Designing a minibinder for a bacterial VanZ-like protein

Target sequence: MQTLARFGPPLLLMAVIFGLSAQPSLGTGLGTWDTILRKGAHMTEFGLLWWLWWRAFGYRRAAVAVVITLVYAASDELHQRFVDGRHGSPVDWLIDAAGVAVAIALTRRFRARASR

Starting binder sequence: SEEEIITIKIYINQFKIGILIFEYAKAFDEIERNGGEDEERQEELERRADELESEIVEQARIHIELKEELDELQ

Modelled complex:
């Protein structure tokens, strides 16, 4: 069976996201650039997570993939409240959701071209 | 500064891990599409997936080490 091949990648990414979220905020002299890079990384990670779950469902049930991804994003933001120097907030969750939305838009454009 | 350099390395590492996981999933897609019909291609694809898995683990370890190094400077 190829259950690991289907579900392994999204579970692996979830483990990676959890490990990265367990690290303290970088809080360096980069200031605004640090914020931009961190938020961009979040958008990329959750956009990829959505795609991996959608892929795991055989590129069906995209809405289920959205729900799983955003629930995990919410749990990740909540978990960050317990990490030293980190803040979980609704704004960060909305940024994660925007990353998912971007991923959806991109896949619709590329899938329309590549589906044949 | 040293802190800024390590921070940039951390973000580069983070994006690289994402790229590797994407490629890992794509490799599994190719393995399923081949379905064992071309035995030589099947072995090549499985080797590719194993290499990607190993690189993901290594980059994850590097990420942790970079974060720890940064924490020592702060």
């Amino acid at each position: 069976m190829q259950t690991l091949a289907r579900f392994g990648p999204p579970l692996l990414l979830m483990a990676v996201i959890f490990g990265l979220s367990a690290q303290p905020s970088l809080g360096t002299g980069l200031g605004t650039w640090d914020t931009i890079l961190r938020k961009g990384a979040h958008m990329t990670e959750f956009g990829l997570l959505w795609w991996l779950w959608w892929r795991a469902f055989g590129y069906r049930r995209a809405a289920v993939a959205v729900v799983i991804t955003l629930v995990y994003a919410a749990s990740d933001e909540l978990h960050q409240r317990f990490v030293d120097g980190r803040h979980g907030s609704p704004v960060d969750w909305l940024i994660d959701a925007a990353g998912v939305a971007v991923a959806i838009a991109l896949t619709r454009r590329f899938r329309a071209r590549a589906s044949r | 500064s040293e802190e800024e350099i390590i921070t940039i390395k951390i973000y580069i590492n983070q994006f690289k891990i994402g790229i590797l996981i994407f490629e890992y999933a794509k490799a599994f897609d190719e393995i399923e599409r081949n379905g064992g019909e071309d035995e030589e291609r099947q072995e090549e694809l499985e080797r590719r997936a194993d290499e990607l898995e190993s690189e993901i683990v290594e980059q994850a370890r590097i990420h942790i080490e970079l974060k720890e190094e940064l924490d020592e400077l702060q």

All structures here are predicted, and every verdict on binding is computed from them rather than measured.

1. Q: Does Q14V+F28N outperform the starting binder, our first incumbent? In the binder's first helix, Q14 touches target L20 and hydrogen-bonds to target E45, while F28 rests on target A5 and P9. A: No, it is predicted to underperform, and the model cannot place it with confidence. Valine cannot make that hydrogen bond and asparagine is a poor partner for nonpolar residues, so either change could be responsible.

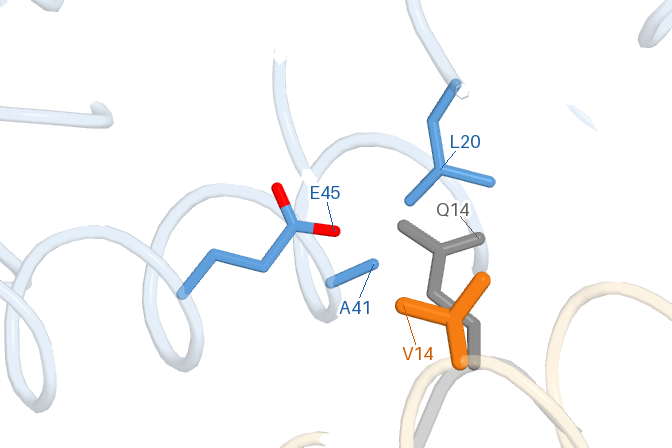
Q14V beside target L20, A41 and E45, with the old side chain gray, the new one orange and target residues blue. In every panel, a dashed line is a polar contact in that particular model; a bond that most other predictions lack is treated as absent in the text.

2. Q: How would Y11R+Q14N+A25R+E32Y change the interaction? Binder Y11 lies against target L26, L37 and R38 and hydrogen-bonds to D34. Binder Q14 meets target L20 and E45, A25 nestles against target P9 and R55, and E32 forms a salt bridge with target R6. A: It would greatly weaken the predicted interaction, leaving no reliable pose. Both new arginines would sit near target arginines, which suggests charge repulsion as one cause.

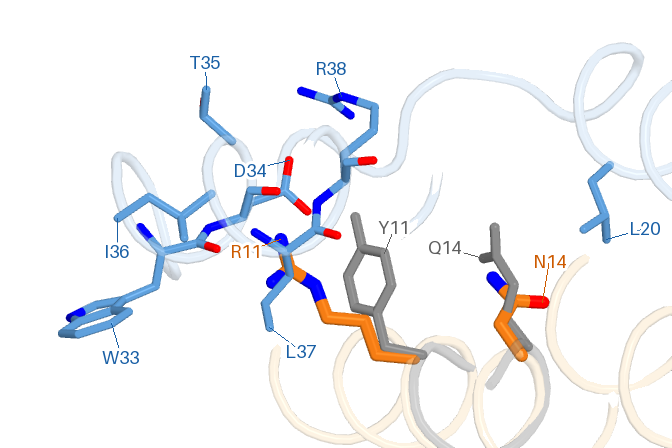
Y11R and Q14N overlaid on the incumbent's pose, near target L20, D34, L37 and R38.

3. Q: What is the call on Q14A+L70F: keep, cut or indifferent? Binder Q14 contacts target L20 and E45, and L70, in the second helix, touches target L26 and T28. A: Cut; predicted binding worsens, and the placement is uncertain. Alanine cannot reach E45 to bond with it, though the bulkier F70 may also contribute.

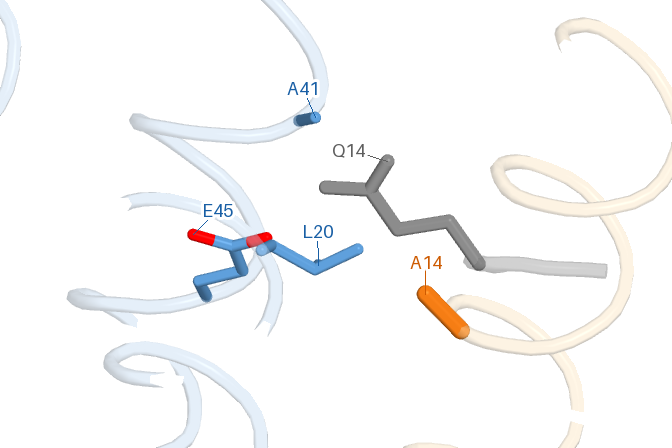
Q14A with target L20, A41 and E45.

4. Q: If we swap in I17Y+F22W+K26F+F28V, does the binder hold on any differently? Its I17 touches target V16, F22 lies on target L48 and W51, K26 grazes target W51, and F28 covers target A5 and P9. A: Yes, it is predicted to lose much of its hold, and no dependable pose emerges. Three larger aromatic side chains may crowd the interface while valine leaves a gap, but their effects cannot be separated.

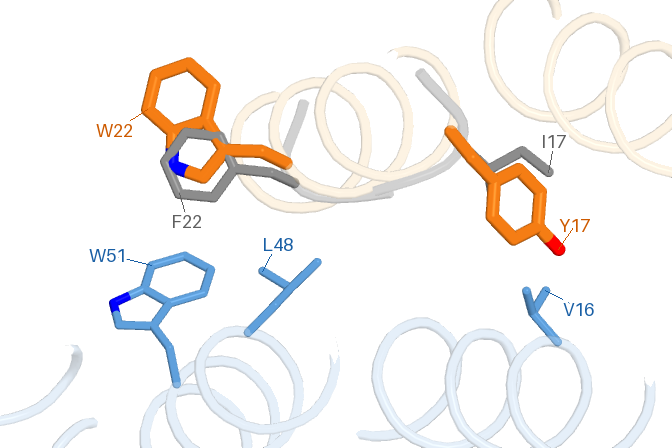
F22W and I17Y overlaid on the incumbent's pose, with target V16, L48 and W51.

5. Q: Does Q14R damage the interface? The binder's glutamine sits against target L20 and hydrogen-bonds to target E45. A: No, it likely benefits predicted binding, and this variant becomes the incumbent. R14 keeps the L20 contact and forms a salt bridge with E45, while binder F15 picks up target G40. Arginine seems to suit both neighbors, offering a long hydrocarbon stem to the leucine and a positive tip to the glutamate.

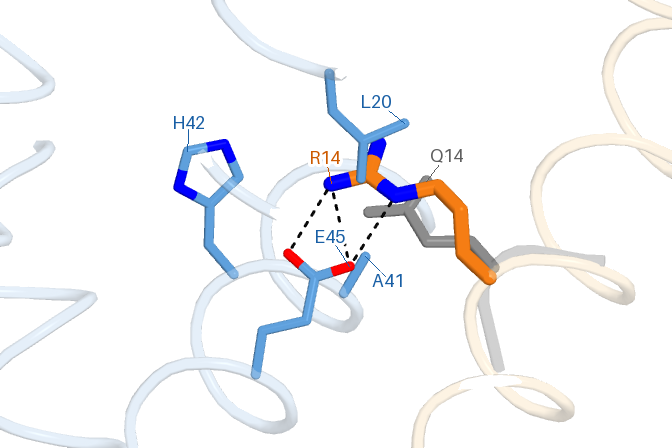
Q14R among target L20, A41, H42 and E45.

6. Q: Does R14N+F15T outperform the incumbent? Binder R14 touches target L20 and pairs with E45, and binder F15 lies across target G40, A41 and T44. A: No, it is predicted to underperform badly, with no trustworthy pose. The variant probably suffers from giving up both the charge pair and a broad ring that covers small target residues.

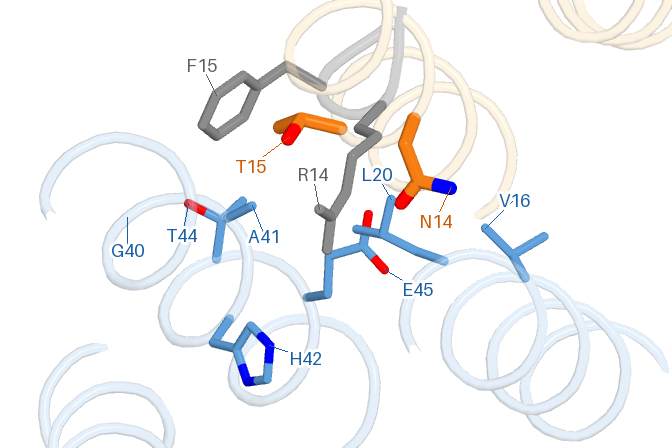
R14N and F15T near target L20, G40, A41, T44 and E45.

7. Q: How would F28L+D29N change the interaction? In the incumbent, binder F28 touches target A5, and binder D29 leans on target R55 and forms a salt bridge with it. A: It would strengthen the predicted interaction, so both changes carry forward. L28 reaches target A5 and P9, and N29 stays against target R55, hydrogen-bonding to it and to Y59. Binder Y24 also gains target P9, and binder A25 gains target W51. This end of the helix may seat better, enough to offset the lost salt bridge, though neither change is tested alone.

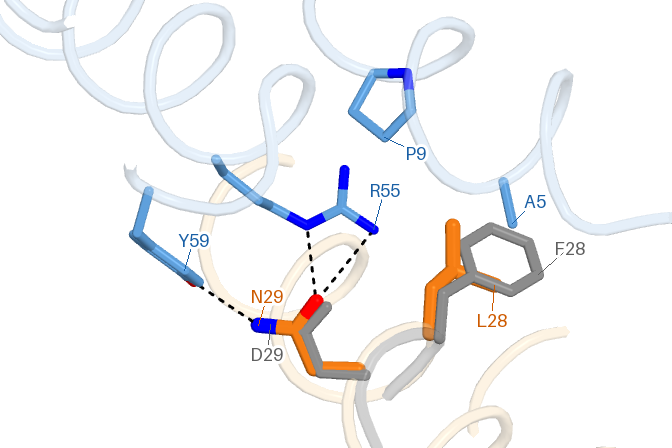
D29N and F28L with target A5, P9, R55 and Y59.

8. Q: Keep, cut or indifferent on F15I+G18S+A25L+Q74F? Binder F15 covers target G40, A41 and T44, and G18 skims target L48. Binder A25 fits against target P9, W51 and R55, with a backbone hydrogen bond to R55, and the terminal Q74 bonds to the backbone of target L26. A: Cut; predicted binding worsens sharply, and the model settles on no convincing pose. Leucine may be too large for the space around position 25, and losing the F15 ring could add to the harm.

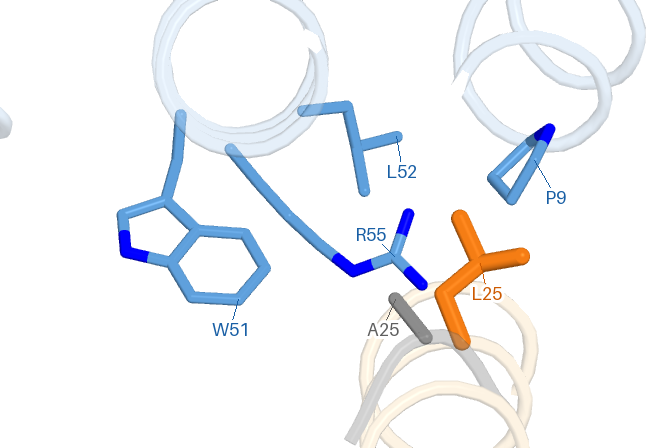
A25L among target P9, W51, L52 and R55.

9. Q: With E4A+Y24W, does the binder hold on any differently? Its E4 touches target L30, and its Y24 touches target P9. A: Yes, it is predicted to hold on better, and it takes over as incumbent. A4 still meets target L30, now joined by binder I8, while W24 spreads over target G8, P9 and L12. The larger ring plausibly covers more nonpolar surface, although removing a charge beside L30 may help too.

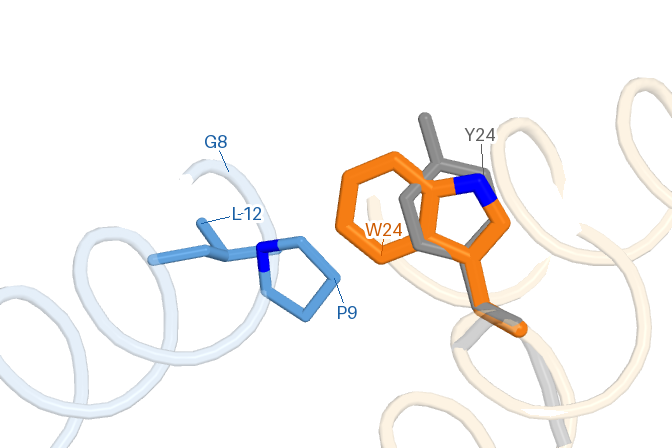
Y24W against target G8, P9 and L12.

10. Q: Does N29F+L70V damage the interface? Binder N29 hydrogen-bonds to target R55 and Y59, and binder L70 rests on target L26. A: Yes, predicted binding likely suffers severely, and the pose is left in doubt. Phenylalanine cannot replace the asparagine's hydrogen bonds, and the shorter valine may fall short of the target's loop.

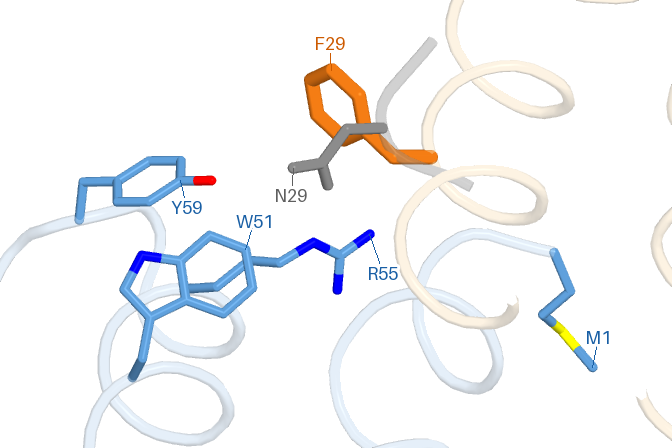
N29F near target M1, W51, R55 and Y59.

11. Q: Does H63N outperform the incumbent? From the binder's second helix, H63 presses against target L20 and Q23 and hydrogen-bonds to Q23. A: No, it is predicted to underperform. N63 only brushes those residues and loses the hydrogen bond, although binder T7 gains target L26. Asparagine is also polar, but seems too small to span the gap that histidine fills.

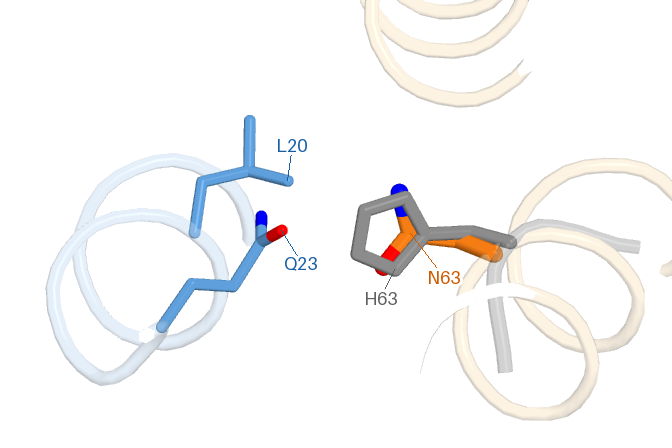
H63N with target L20 and Q23.

12. Q: How would I21A+F22E change the interaction? Binder I21 sits among target P9, L12 and L13, and binder F22 lies on target L48 and W51. A: It would weaken the predicted interaction greatly, and no credible pose is found. Alanine likely leaves a hollow in one nonpolar patch, while glutamate brings a charge into the other.

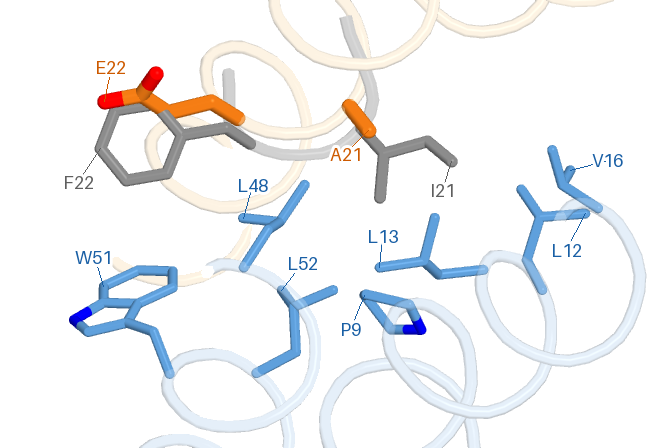
I21A and F22E overlaid on the incumbent's pose, with target P9, L12, L13, L48 and W51.

13. Q: What is the call on I8L+Y11Q+F22L+E32Q? Binder I8 touches target L30, and Y11 lies on target L37 and R38 while hydrogen-bonding to D34. Binder F22 meets target L48 and W51, and E32 grazes target M1 and R6. A: Cut; predicted binding is far worse. L8 leaves target L30 and only skims L37, Q11 retains just L37, L22 keeps both partners, and Q32 has no lasting contact. Elsewhere, binder T7, A25 and H63 lose, respectively, target L30, target W51 and the hydrogen bond to target Q23. Losing tyrosine's ring and hydroxyl is a plausible cause, though it is not isolated.

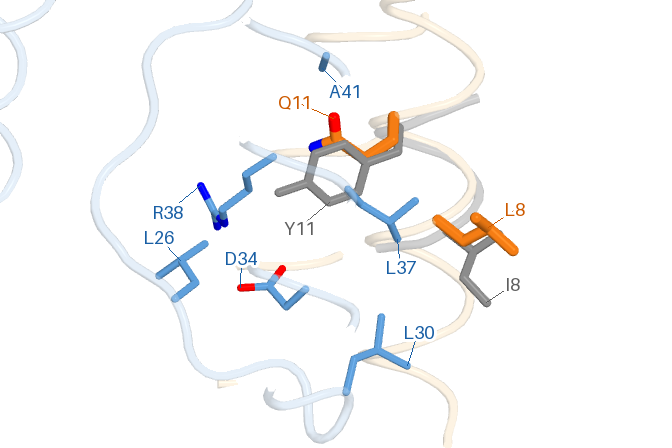
Y11Q and I8L near target L30, D34, L37 and R38.

14. Q: If we swap in N29K+L70Y, does the binder's hold change? Its N29 hydrogen-bonds to target R55 and Y59, and its L70 touches target L26. A: Yes, it is predicted to hold far less well. K29 loses those bonds and hardly reaches R55, and binder A25 loses target W51. Y70 keeps target L26 and adds a hydrogen bond to the backbone of G27, and binder E32 gains target Q2. These additions apparently cannot make up for placing a positive lysine beside a positive arginine.

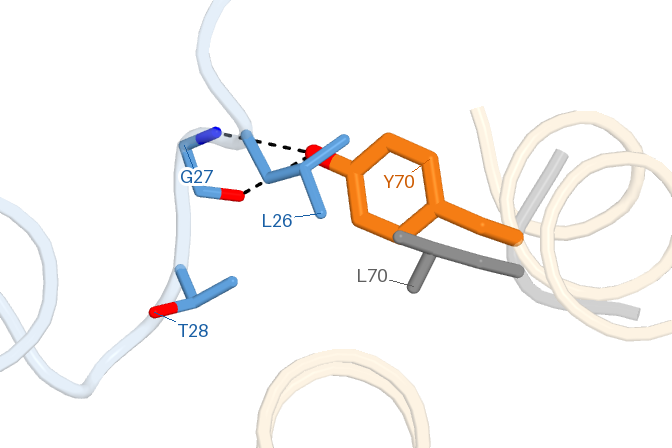
L70Y beside target L26, G27 and T28.

15. Q: Does Y11E+N29V damage the interface? Binder Y11 contacts target L37 and R38 and hydrogen-bonds to D34, while binder N29 bonds to target R55 and Y59. A: Yes, predicted binding likely suffers heavily, and the binder cannot be positioned reliably. Glutamate may be repelled by D34, and valine has no polar group to offer R55 or Y59.

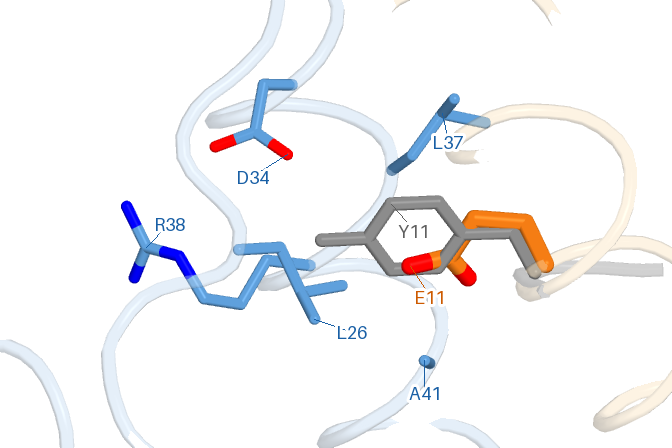
Y11E overlaid on the incumbent's pose, near target D34, L37 and R38.

16. Q: Does I5T+G18A+K26L+D50E outperform the incumbent? Binder I5 and D50 have no persistent target contact, G18 grazes target L48, and K26 grazes target W51. A: Yes, it is predicted to outperform, and all four changes enter the new incumbent. Binder L26 now lies against target W51, A18 still only skims target L48, and T5 and E50 stay clear of the target. Leucine on the tryptophan ring is the most visible explanation, but alanine may also steady the helix, as it favors helices more than glycine does.

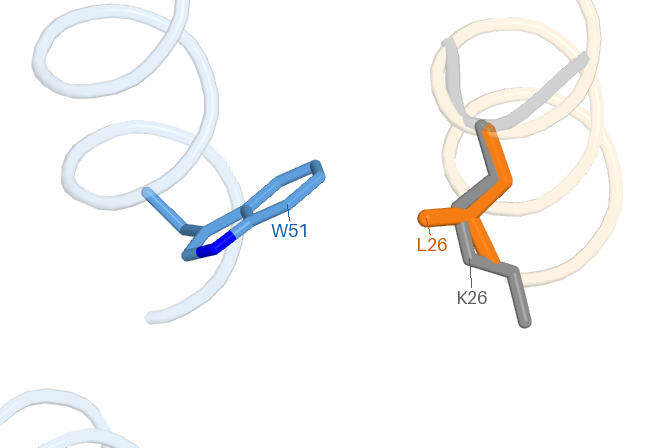
K26L next to target W51.

17. Q: How would H63N change the interaction in this new incumbent? Binder H63 still contacts target L20 and Q23, with a hydrogen bond to Q23. A: It would weaken the predicted interaction. N63 keeps only a faint touch on L20, and binder K67 loses target L26. As in variant 11, the smaller side chain seems to loosen the second helix's contact with the target.

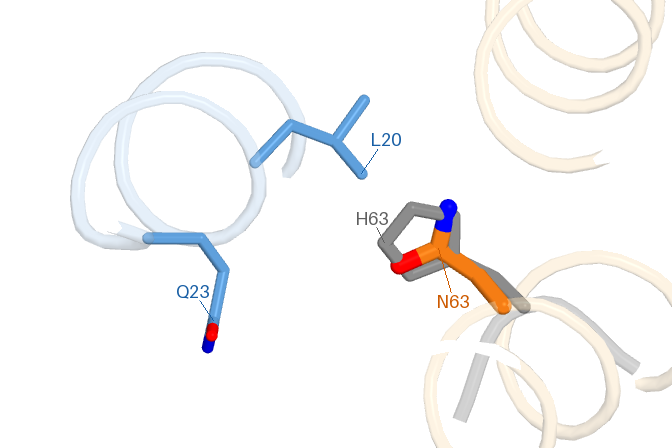
H63N beside target L20 and Q23.

18. Q: Keep, cut or indifferent on E3K+R14Q+L28F+N29D? Binder E3 skims target T28 and G29, and R14 touches target L20 and pairs with E45. Binder L28 rests on target A5 and P9, and N29 bonds to target R55 and Y59. A: Cut; predicted binding worsens greatly. K3 gains target T28, F28 keeps target A5 and P9, and D29 forms a salt bridge with target R55 but loses Y59. Q14 keeps target L20 without bonding to E45, and binder L26 loses target W51. The variant undoes the changes of variants 5 and 7, which probably explains much of the drop.

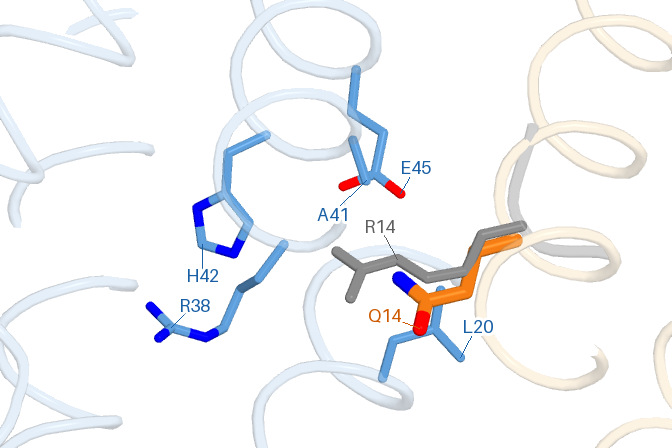
R14Q among target L20, R38, A41, H42 and E45.

The best design overall is variant 16, which carries E4A+I5T+Q14R+G18A+Y24W+K26L+F28L+D29N+D50E. It has a confidently modelled interface and is predicted to bind far better than the starting binder.

Final binder sequence: SEEATITIKIYINRFKIAILIFEWALALNEIERNGGEDEERQEELERRAEELESEIVEQARIHIELKEELDELQ

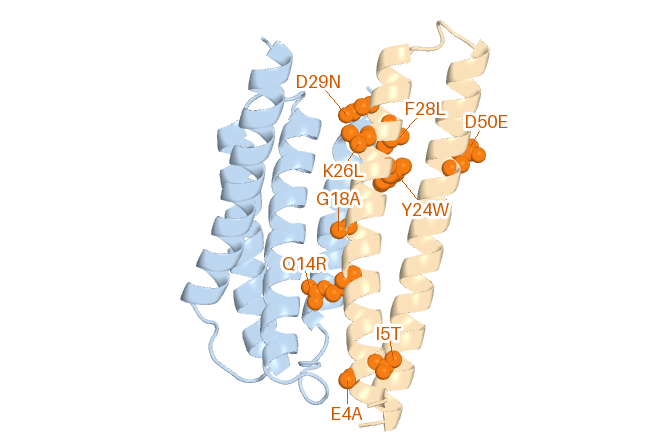
The whole final complex, with the target pale blue, the binder pale orange and side chains that differ from the start shown as orange spheres.

The predictions favor a binder whose first helix presents a largely nonpolar face with a few well-matched polar groups. The clearest preferences, each tested alone, are arginine over glutamine at binder position 14, facing target E45, and histidine over asparagine at 63, facing target L20 and Q23.

The other preferences are inferred from combined changes. They favor tyrosine at binder position 11 for target D34, L37 and R38, and asparagine at 29 for target R55 and Y59. Nonpolar coverage comes from phenylalanine at 15 over target G40, A41 and T44, and from isoleucines at 17 and 21, tryptophan at 24 and leucine at 28 along the target's first helix. Phenylalanine at 22 and leucine at 26 cover target W51, with a small alanine at 25 beside them.

The predictions argue against short side chains at 14, bulk at 25, charge at 11 or 22, and positive or nonpolar side chains at 29. Added contacts at the edge, such as those of tyrosine at 70, are not expected to make up for losing these interactions.